# Nanobody substitutions at a helical face of a *Hanseniaspora* acyl carrier protein

The surface covered by the binder was a largely helical face of an acyl carrier protein from *Hanseniaspora*, where hydrophobic side chains lay among many acidic ones. The binder was a nanobody of 112 residues. All structures and binding effects below were computed rather than measured, and may be mistaken.

Target sequence: MFRQIARLSTQQFRQPLTRLAYTPARFYATKQELVSDKLNDIVKTFVEEKGIKLPTALNDNMKLNEDLKLDSLDKVELIVAIEEEFELEINDEASDSFENLSQIKTFLNEKS

Starting nanobody: EVQLVESGGGLVQAGGSLRLSCVASGIRSSGLRKAWYRQPPGNERDWVATIGFLTTNYADSVKGRFTVSRDNAKNTLYLQMNSLEPEDTATYYCWDRRNDIWGQGTLVTVSS

The predicted pose of the binder on its target:
Amino acid sequence: MFRQIARLSTQQFRQPLTRLAYTPARFYATKQELVSDKLNDIVKTFVEEKGIKLPTALNDNMKLNEDLKLDSLDKVELIVAIEEEFELEINDEASDSFENLSQIKTFLNEKS
Amino acid sequence: EVQLVESGGGLVQAGGSLRLSCVASGIRSSGLRKAWYRQPPGNERDWVATIGFLTTNYADSVKGRFTVSRDNAKNTLYLQMNSLEPEDTATYYCWDRRNDIWGQGTLVTVSS
Repeated sequence: MFRQIARLSTQQFRQPLTRLAYTPARFYATKQELVSDKLNDIVKTFVEEKGIKLPTALNDNMKLNEDLKLDSLDKVELIVAIEEEFELEINDEASDSFENLSQIKTFLNEKS
Repeated sequence: EVQLVESGGGLVQAGGSLRLSCVASGIRSSGLRKAWYRQPPGNERDWVATIGFLTTNYADSVKGRFTVSRDNAKNTLYLQMNSLEPEDTATYYCWDRRNDIWGQGTLVTVSS
């Protein structure tokens, strides 16, 4: 059962679309861009669910506490969401070291 | 204690619709990966749909007919089933990946 979920989710997420043959600009996304886009979607969704309004679009230099307005509990919850979406474990040492989005993106790229 | 309780099953005519619910107690469902499975009579449990923090995925046999969603405030997962067919007859189970727990199931019978 667990094996089946992981396989189907991964394969379905990677299935090609017919528009790929006719939309060249998006066919060349790097792994780093895909990780960055996915993290940005997680963070954007997370702050929206908390009712936090951001004054600008997300950027890599935004600090979790000062810019995203996340307290310590919010940070833990965000890490859980990242772990579940990326299907990886983030130990306490790494999670405690994250101060901004760039550090999280660097960590995720190293684990890929 | 962590529990999942499914409801909304019943007898429905082919072409009809049902909405199943899965209420989680002791678990916050916001940002957590959950899934629907079904077990047709005399058969193994098959994956139906998965909902994560950002994404949803569906088995090919239900794509376009079933929609998974959630209400984080109520810790409730939903499965909207449209255009039901007799082969959709099964006991439907909710599964919480993080805690690895199952509900007791709700029976859906689709008559021709």

Numbering runs sequentially along each chain, not by an antibody scheme. Each round made substitutions in the nanobody and was compared with the current lead, the best design up to that point. The first lead was the starting nanobody, which could not be placed on the target with confidence.

## 1. G31N + F53K + L54A

Gly31 in CDR1 and Phe53 and Leu54 in CDR2, none with assignable contacts, were replaced together. The variant was predicted to bind worse. It also lacked a reliable placement, so contacts offered no explanation.

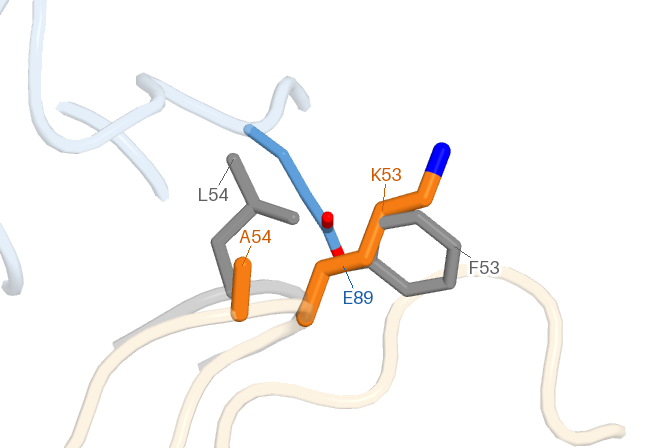
F53K + L54A near target Glu89, with the old binder laid onto the new pose; in the close-ups, old side chains are gray, new ones orange and target residues blue. Here and below, any dashes link polar atoms that lie close in one sampled model; a bond that most other predictions lack is treated as absent in the text.

## 2. Y58S

Tyr58 in CDR2, whose partners were likewise unknown, became serine. Predicted binding was essentially unchanged. The binding mode remained undefined, and the substitution was not kept.

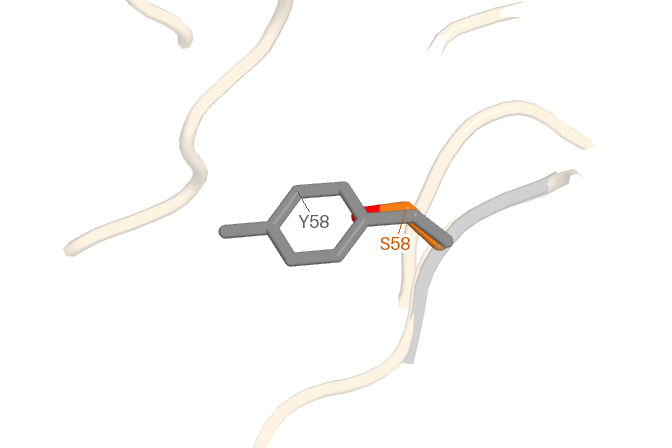
Y58S, with the old binder laid onto the new pose and no target residue close enough to draw.

## 3. L32I

Leu32 in CDR1 had no established contacts when it was exchanged for isoleucine. The substitution was computed to be unfavorable. Moving the branch point of the side chain produced no dependable complex from which to read a cause.

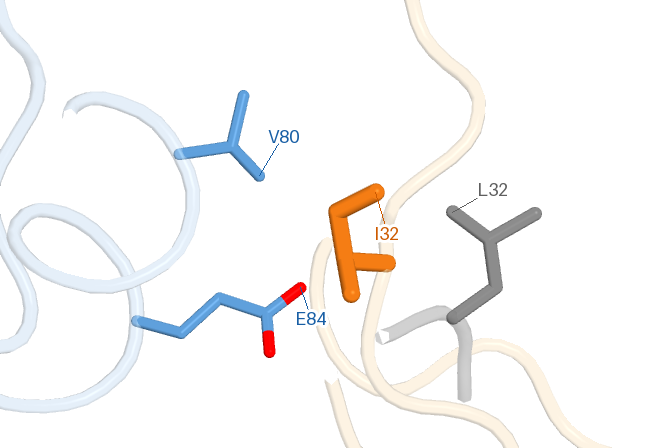
L32I beside target Val80 and Glu84.

## 4. L32Y

The same leucine, still without defined partners, became tyrosine. This was predicted to boost binding greatly, and the variant became the current lead.

A credible complex now emerged. Tyr32 lay against target Val80, Ala81 and Glu84, and its backbone formed a hydrogen bond to Glu84. The broad, rigid ring probably covered the small hydrophobic side chains of valine and alanine better than leucine or isoleucine could, helping to fix the loop in place.

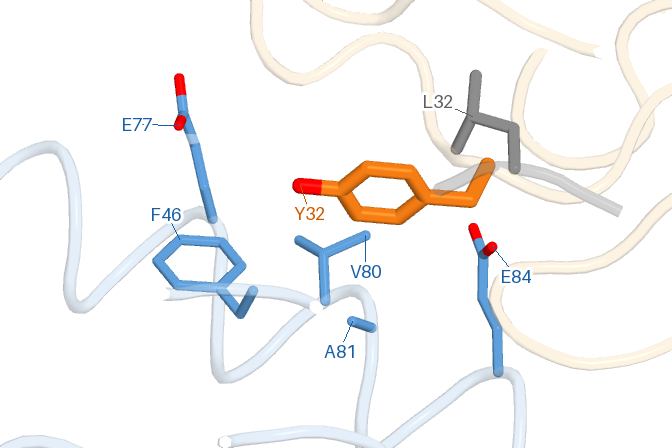
L32Y with target Phe46, Glu77, Val80, Ala81 and Glu84.

## 5. R28Y

Arg28 in CDR1, which made no persistent contact with the target, was changed to tyrosine. Predicted binding stayed about level. The tyrosine found no lasting partner either, suggesting a peripheral position, and arginine was retained.

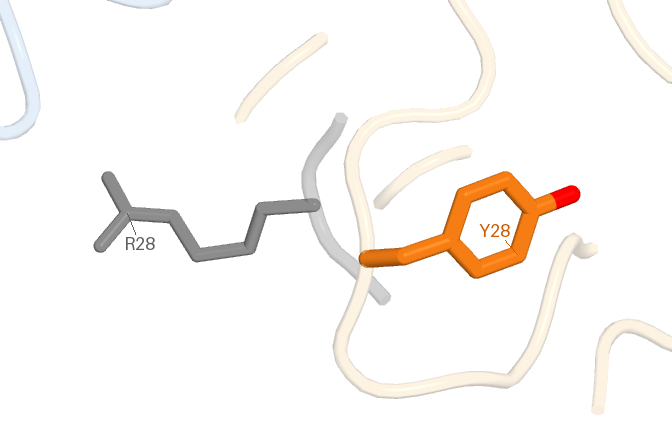
R28Y, with the old binder laid onto the new pose and no target residue within drawing range.

## 6. R98T

Arg98 in CDR3 rested against target Val80 and formed salt bridges with Glu83 and Glu84. Replacing it with threonine was predicted to diminish binding.

Thr98 made only a hydrogen bond to Glu84. Elsewhere, binder Leu54 gained contact with target Thr45, while binder Arg33 lost its hydrogen bond to the Glu84 backbone. The cost may have come from that lost bond or from removing positive charge near an acidic surface.

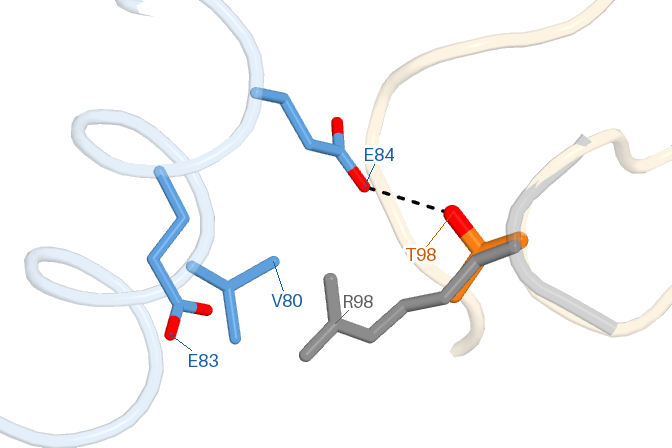
R98T with target Val80, Glu83 and Glu84.

## 7. Y32N

Tyr32, which covered target Val80, Ala81 and Glu84, became asparagine. Predicted binding was sharply reduced, and the complex lost its defined orientation. A short polar amide presumably could not replace the ring over this nonpolar patch.

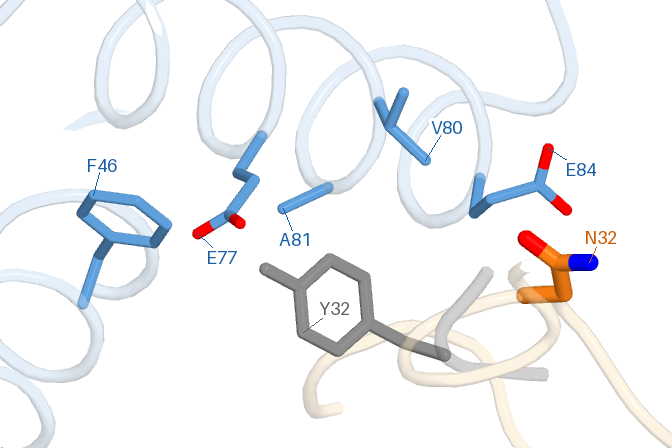
Y32N with target Phe46, Glu77, Val80, Ala81 and Glu84.

## 8. L54H

Leu54 in CDR2 lay against target Asp41, Ile42 and Glu85, and was changed to histidine. The variant was predicted to bind much worse.

The binder shifted, leaving His54 against Asp41, Ile42 and Thr45 but away from Glu85, and binder Arg33 no longer pressed against target Glu84. A flat, polar ring probably fitted beside Ile42 less well than leucine, with effects that reached CDR1.

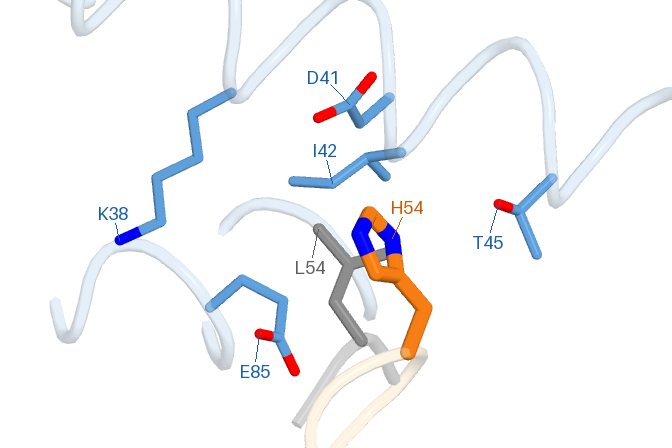
L54H with target Lys38, Asp41, Ile42, Thr45 and Glu85.

## 9. R28H

Arg28, without a stable partner in the current lead, became histidine. The substitution was computed to be roughly neutral and was not kept. The binder moved and His28 grazed target Leu73 and Glu77, apparently too lightly to matter.

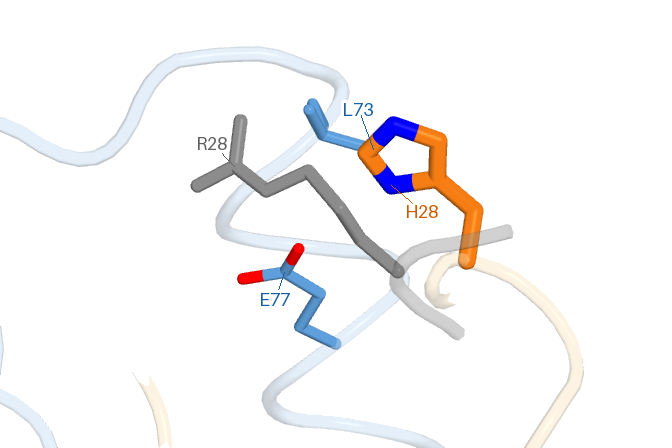
R28H near target Leu73 and Glu77, with the old binder laid onto the new pose.

## 10. R28T + R33N + L54Y

Of the three residues replaced, Arg28 had no regular partner and Leu54 met target Asp41, Ile42 and Glu85. Arg33 in CDR1 formed a salt bridge with target Glu87 and lay along Glu84, with hydrogen bonds involving the backbone of each residue.

The combination was computed to be highly unfavorable, and no trustworthy complex remained. Asparagine could not form the salt bridge, and tyrosine may have crowded the leucine site, but their effects were not separated.

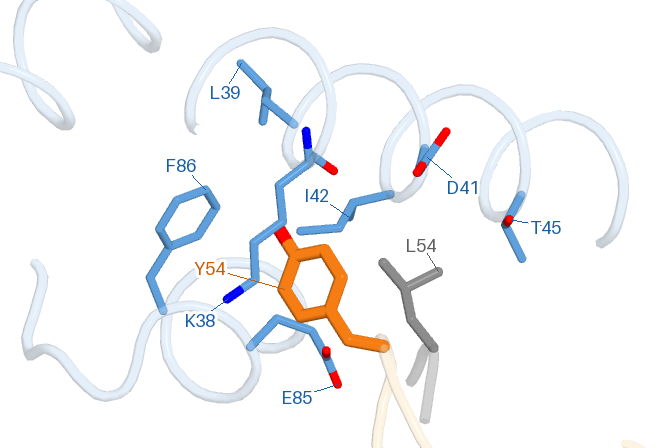
L54Y with target Lys38, Leu39, Asp41, Ile42, Thr45, Glu85 and Phe86, the variant laid onto the earlier design's pose.

## 11. R28D + Y32K + R33K

These substitutions replaced the peripheral Arg28, the Tyr32 ring over target Val80 and Ala81, and the Arg33 that engaged Glu84 and Glu87. Predicted binding was severely reduced, with no reliable placement. Lys33 preserved a charge but offered fewer hydrogen-bonding options than arginine, Asp28 added negative charge against an acidic target, and the ring was gone; any of these might have contributed.

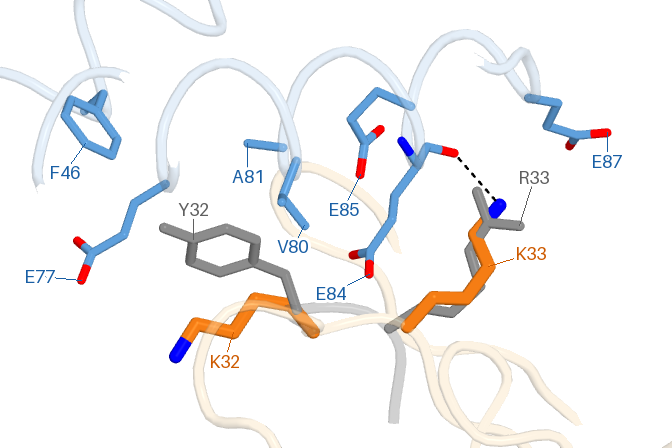
R33K + Y32K with target Phe46, Glu77, Val80, Ala81, Glu84, Glu85 and Glu87.

## 12. G31D + Y32P + F53I

Gly31 brushed target Val80 and Glu84, next to the patch covered by Tyr32. Phe53 contacted target Ile42, Thr45, Phe46, Ala81 and Glu85, and its backbone hydrogen-bonded to Glu85.

Replacing all three was predicted to diminish binding greatly, and the orientation became uncertain. Likely causes included the loss of both aromatic rings, proline's lack of a backbone NH, and an aspartate placed near Glu84.

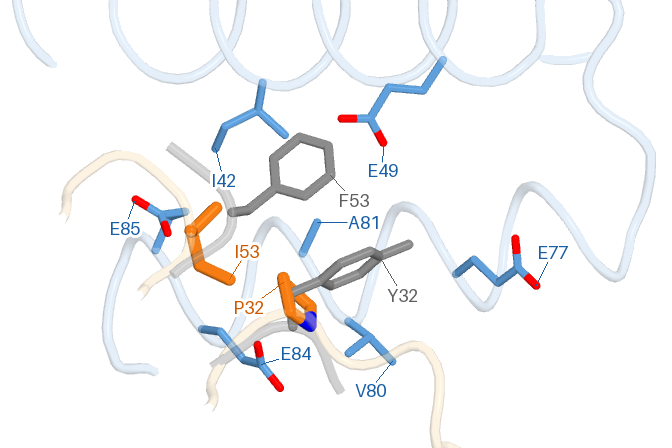
F53I + Y32P with target Ile42, Glu49, Glu77, Val80, Ala81, Glu84 and Glu85, the variant laid onto the earlier design's pose.

## 13. Y32K

Tyr32 alone was changed to lysine, at its site against target Val80, Ala81 and Glu84. The variant was predicted to bind far worse and could not be positioned reliably. Despite the nearby glutamates, a positive charge apparently could not substitute for ring contact. This loss could by itself have accounted for round 11.

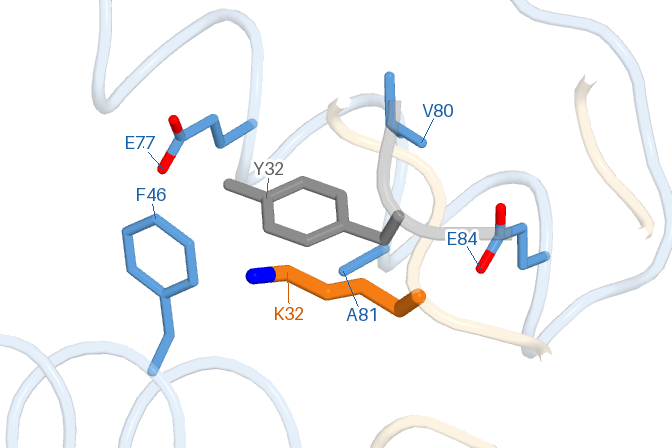
Y32K with target Phe46, Glu77, Val80, Ala81 and Glu84.

## 14. G31K + Y32R + R98K

Gly31, Tyr32 and Arg98 all bordered target Val80 and Glu84, with Arg98 also paired to Glu83. Their joint replacement was computed to be strongly unfavorable, leaving no well-defined complex. Given rounds 7 and 13, removal of the tyrosine was the most plausible cause, although the lysines were not tested separately.

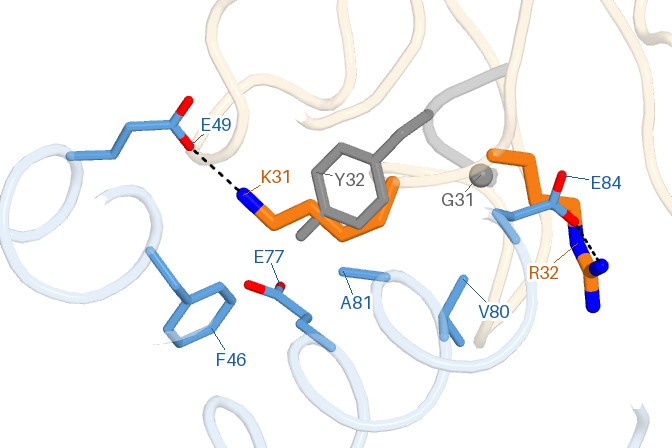
Y32R + G31K with target Phe46, Glu49, Glu77, Val80, Ala81 and Glu84.

## 15. S29K + T55S + R98K

Ser29 in CDR1 and Thr55 in CDR2 had no consistent partners, whereas Arg98 touched target Val80 and paired with Glu83 and Glu84. With all three replaced, predicted binding was improved, and the variant became the current lead.

None of the new side chains held a lasting contact. Instead, binder Ile27 settled against target Glu77 and Val80, and binder Leu54 reached Thr45. The loops may have seated more closely, or the added positive charge may have suited the acidic surface; no single substitution could be credited. The Arg98 salt bridges were evidently dispensable here, and lysine, unlike the threonine of round 6, preserved the charge.

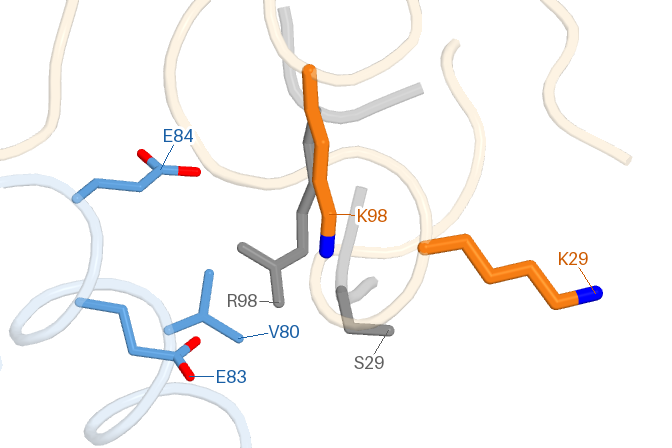
R98K + S29K with target Val80, Glu83 and Glu84.

## 16. I27M + Y32L + R33H

Ile27 lay against target Glu77 and Val80, and Arg33 engaged Glu84 and Glu87. Tyr32 had its earlier contacts and now also a hydrogen bond to the Glu77 backbone. The triple variant was predicted to bind much worse, and its placement was unresolved. Losing the ring together with the arginine's charge probably undermined CDR1, while the effect of Met27 remained unknown.

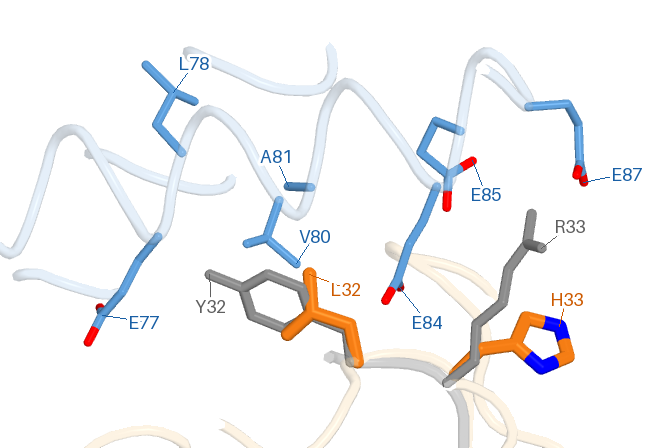
Y32L + R33H with target Glu77, Leu78, Val80, Ala81, Glu84, Glu85 and Glu87, the variant laid onto the earlier design's pose.

## 17. G31Y + R33T + L54F

Gly31 skimmed target Val80 and Glu84, Arg33 held Glu84 and Glu87, and Leu54 contacted Asp41, Ile42, Thr45 and Glu85. Changing them together was predicted to diminish binding severely, and no convincing complex formed. The two new rings may have been too bulky, and threonine could not supply the salt bridge, but the individual effects were unresolved.

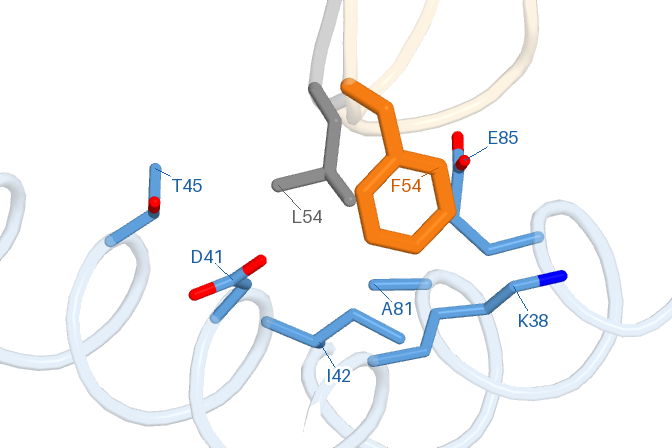
L54F with target Lys38, Asp41, Ile42, Thr45, Ala81 and Glu85, the variant laid onto the earlier design's pose.

## 18. Y32L

Tyr32, which covered target Val80, Ala81 and Glu84 and hydrogen-bonded to the Glu77 backbone, was returned to leucine. Predicted binding was greatly reduced.

The binder shifted, with Leu32 against Glu84 and its backbone bonded to Glu85. Binder Ile27 lost Glu77 and Val80, and binder Arg33 lost its salt bridge to Glu87. Tyrosine thus appeared to align its neighbors as well as make contacts of its own.

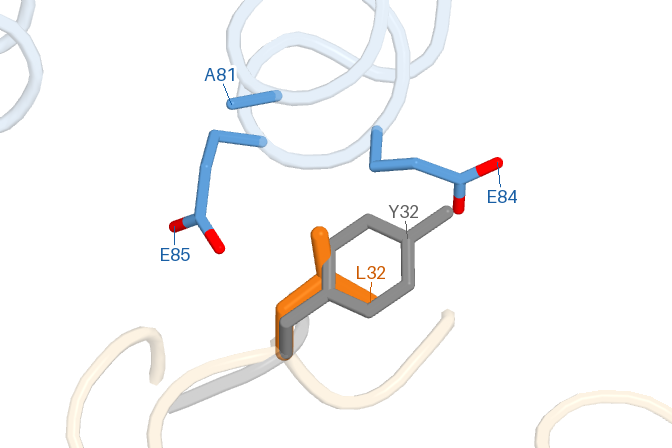
Y32L with target Ala81, Glu84 and Glu85, the old binder laid onto the new pose.

## The resulting design and the target's preferences

The best design was that of round 15, carrying S29K + L32Y + T55S + R98K. It was predicted to bind far better than the starting nanobody, through a confidently modelled interface.

Final nanobody: EVQLVESGGGLVQAGGSLRLSCVASGIRKSGYRKAWYRQPPGNERDWVATIGFLSTNYADSVKGRFTVSRDNAKNTLYLQMNSLEPEDTATYYCWDRKNDIWGQGTLVTVSS

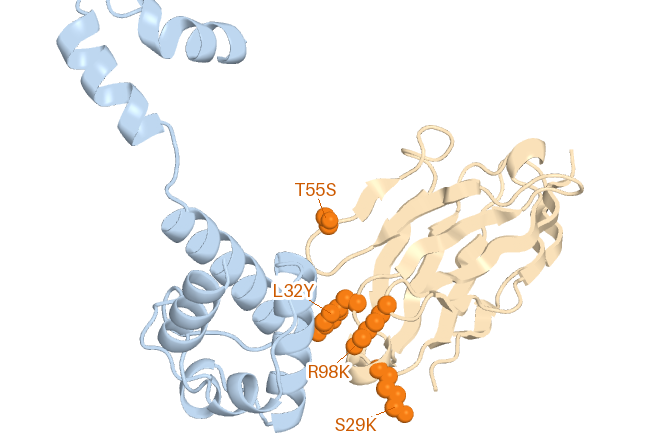
The whole final complex, with the target pale blue, the binder pale orange and side chains that differ from the start as orange spheres.

The predictions favored, above all, tyrosine at binder position 32, with its ring over target Val80 and Ala81 and hydrogen bonds to Glu84 and the Glu77 backbone. Beside it, Arg33 linked Glu84 and Glu87. In CDR2, Phe53 covered the hydrophobic patch of target Ile42, Phe46 and Ala81, and Leu54 supplied an aliphatic side chain next to Ile42 and Thr45. The case for Arg33 and Phe53 rested mainly on their contacts, since neither was replaced alone.

At the rim, binder Ile27 met target Glu77 and Val80, and framework Asn72 hydrogen-bonded to target Glu49. Arg28 touched target Val76 in the final model, although its position had earlier tolerated tyrosine and histidine. Position 98 appeared to prefer a positive residue, even without a fixed salt bridge.

The predictions argued against aliphatic, small polar or charged residues at position 32, histidine at 54 and threonine at 98. On this acidic target, they favored positive charge around an intact aromatic and hydrophobic core, but not in place of it.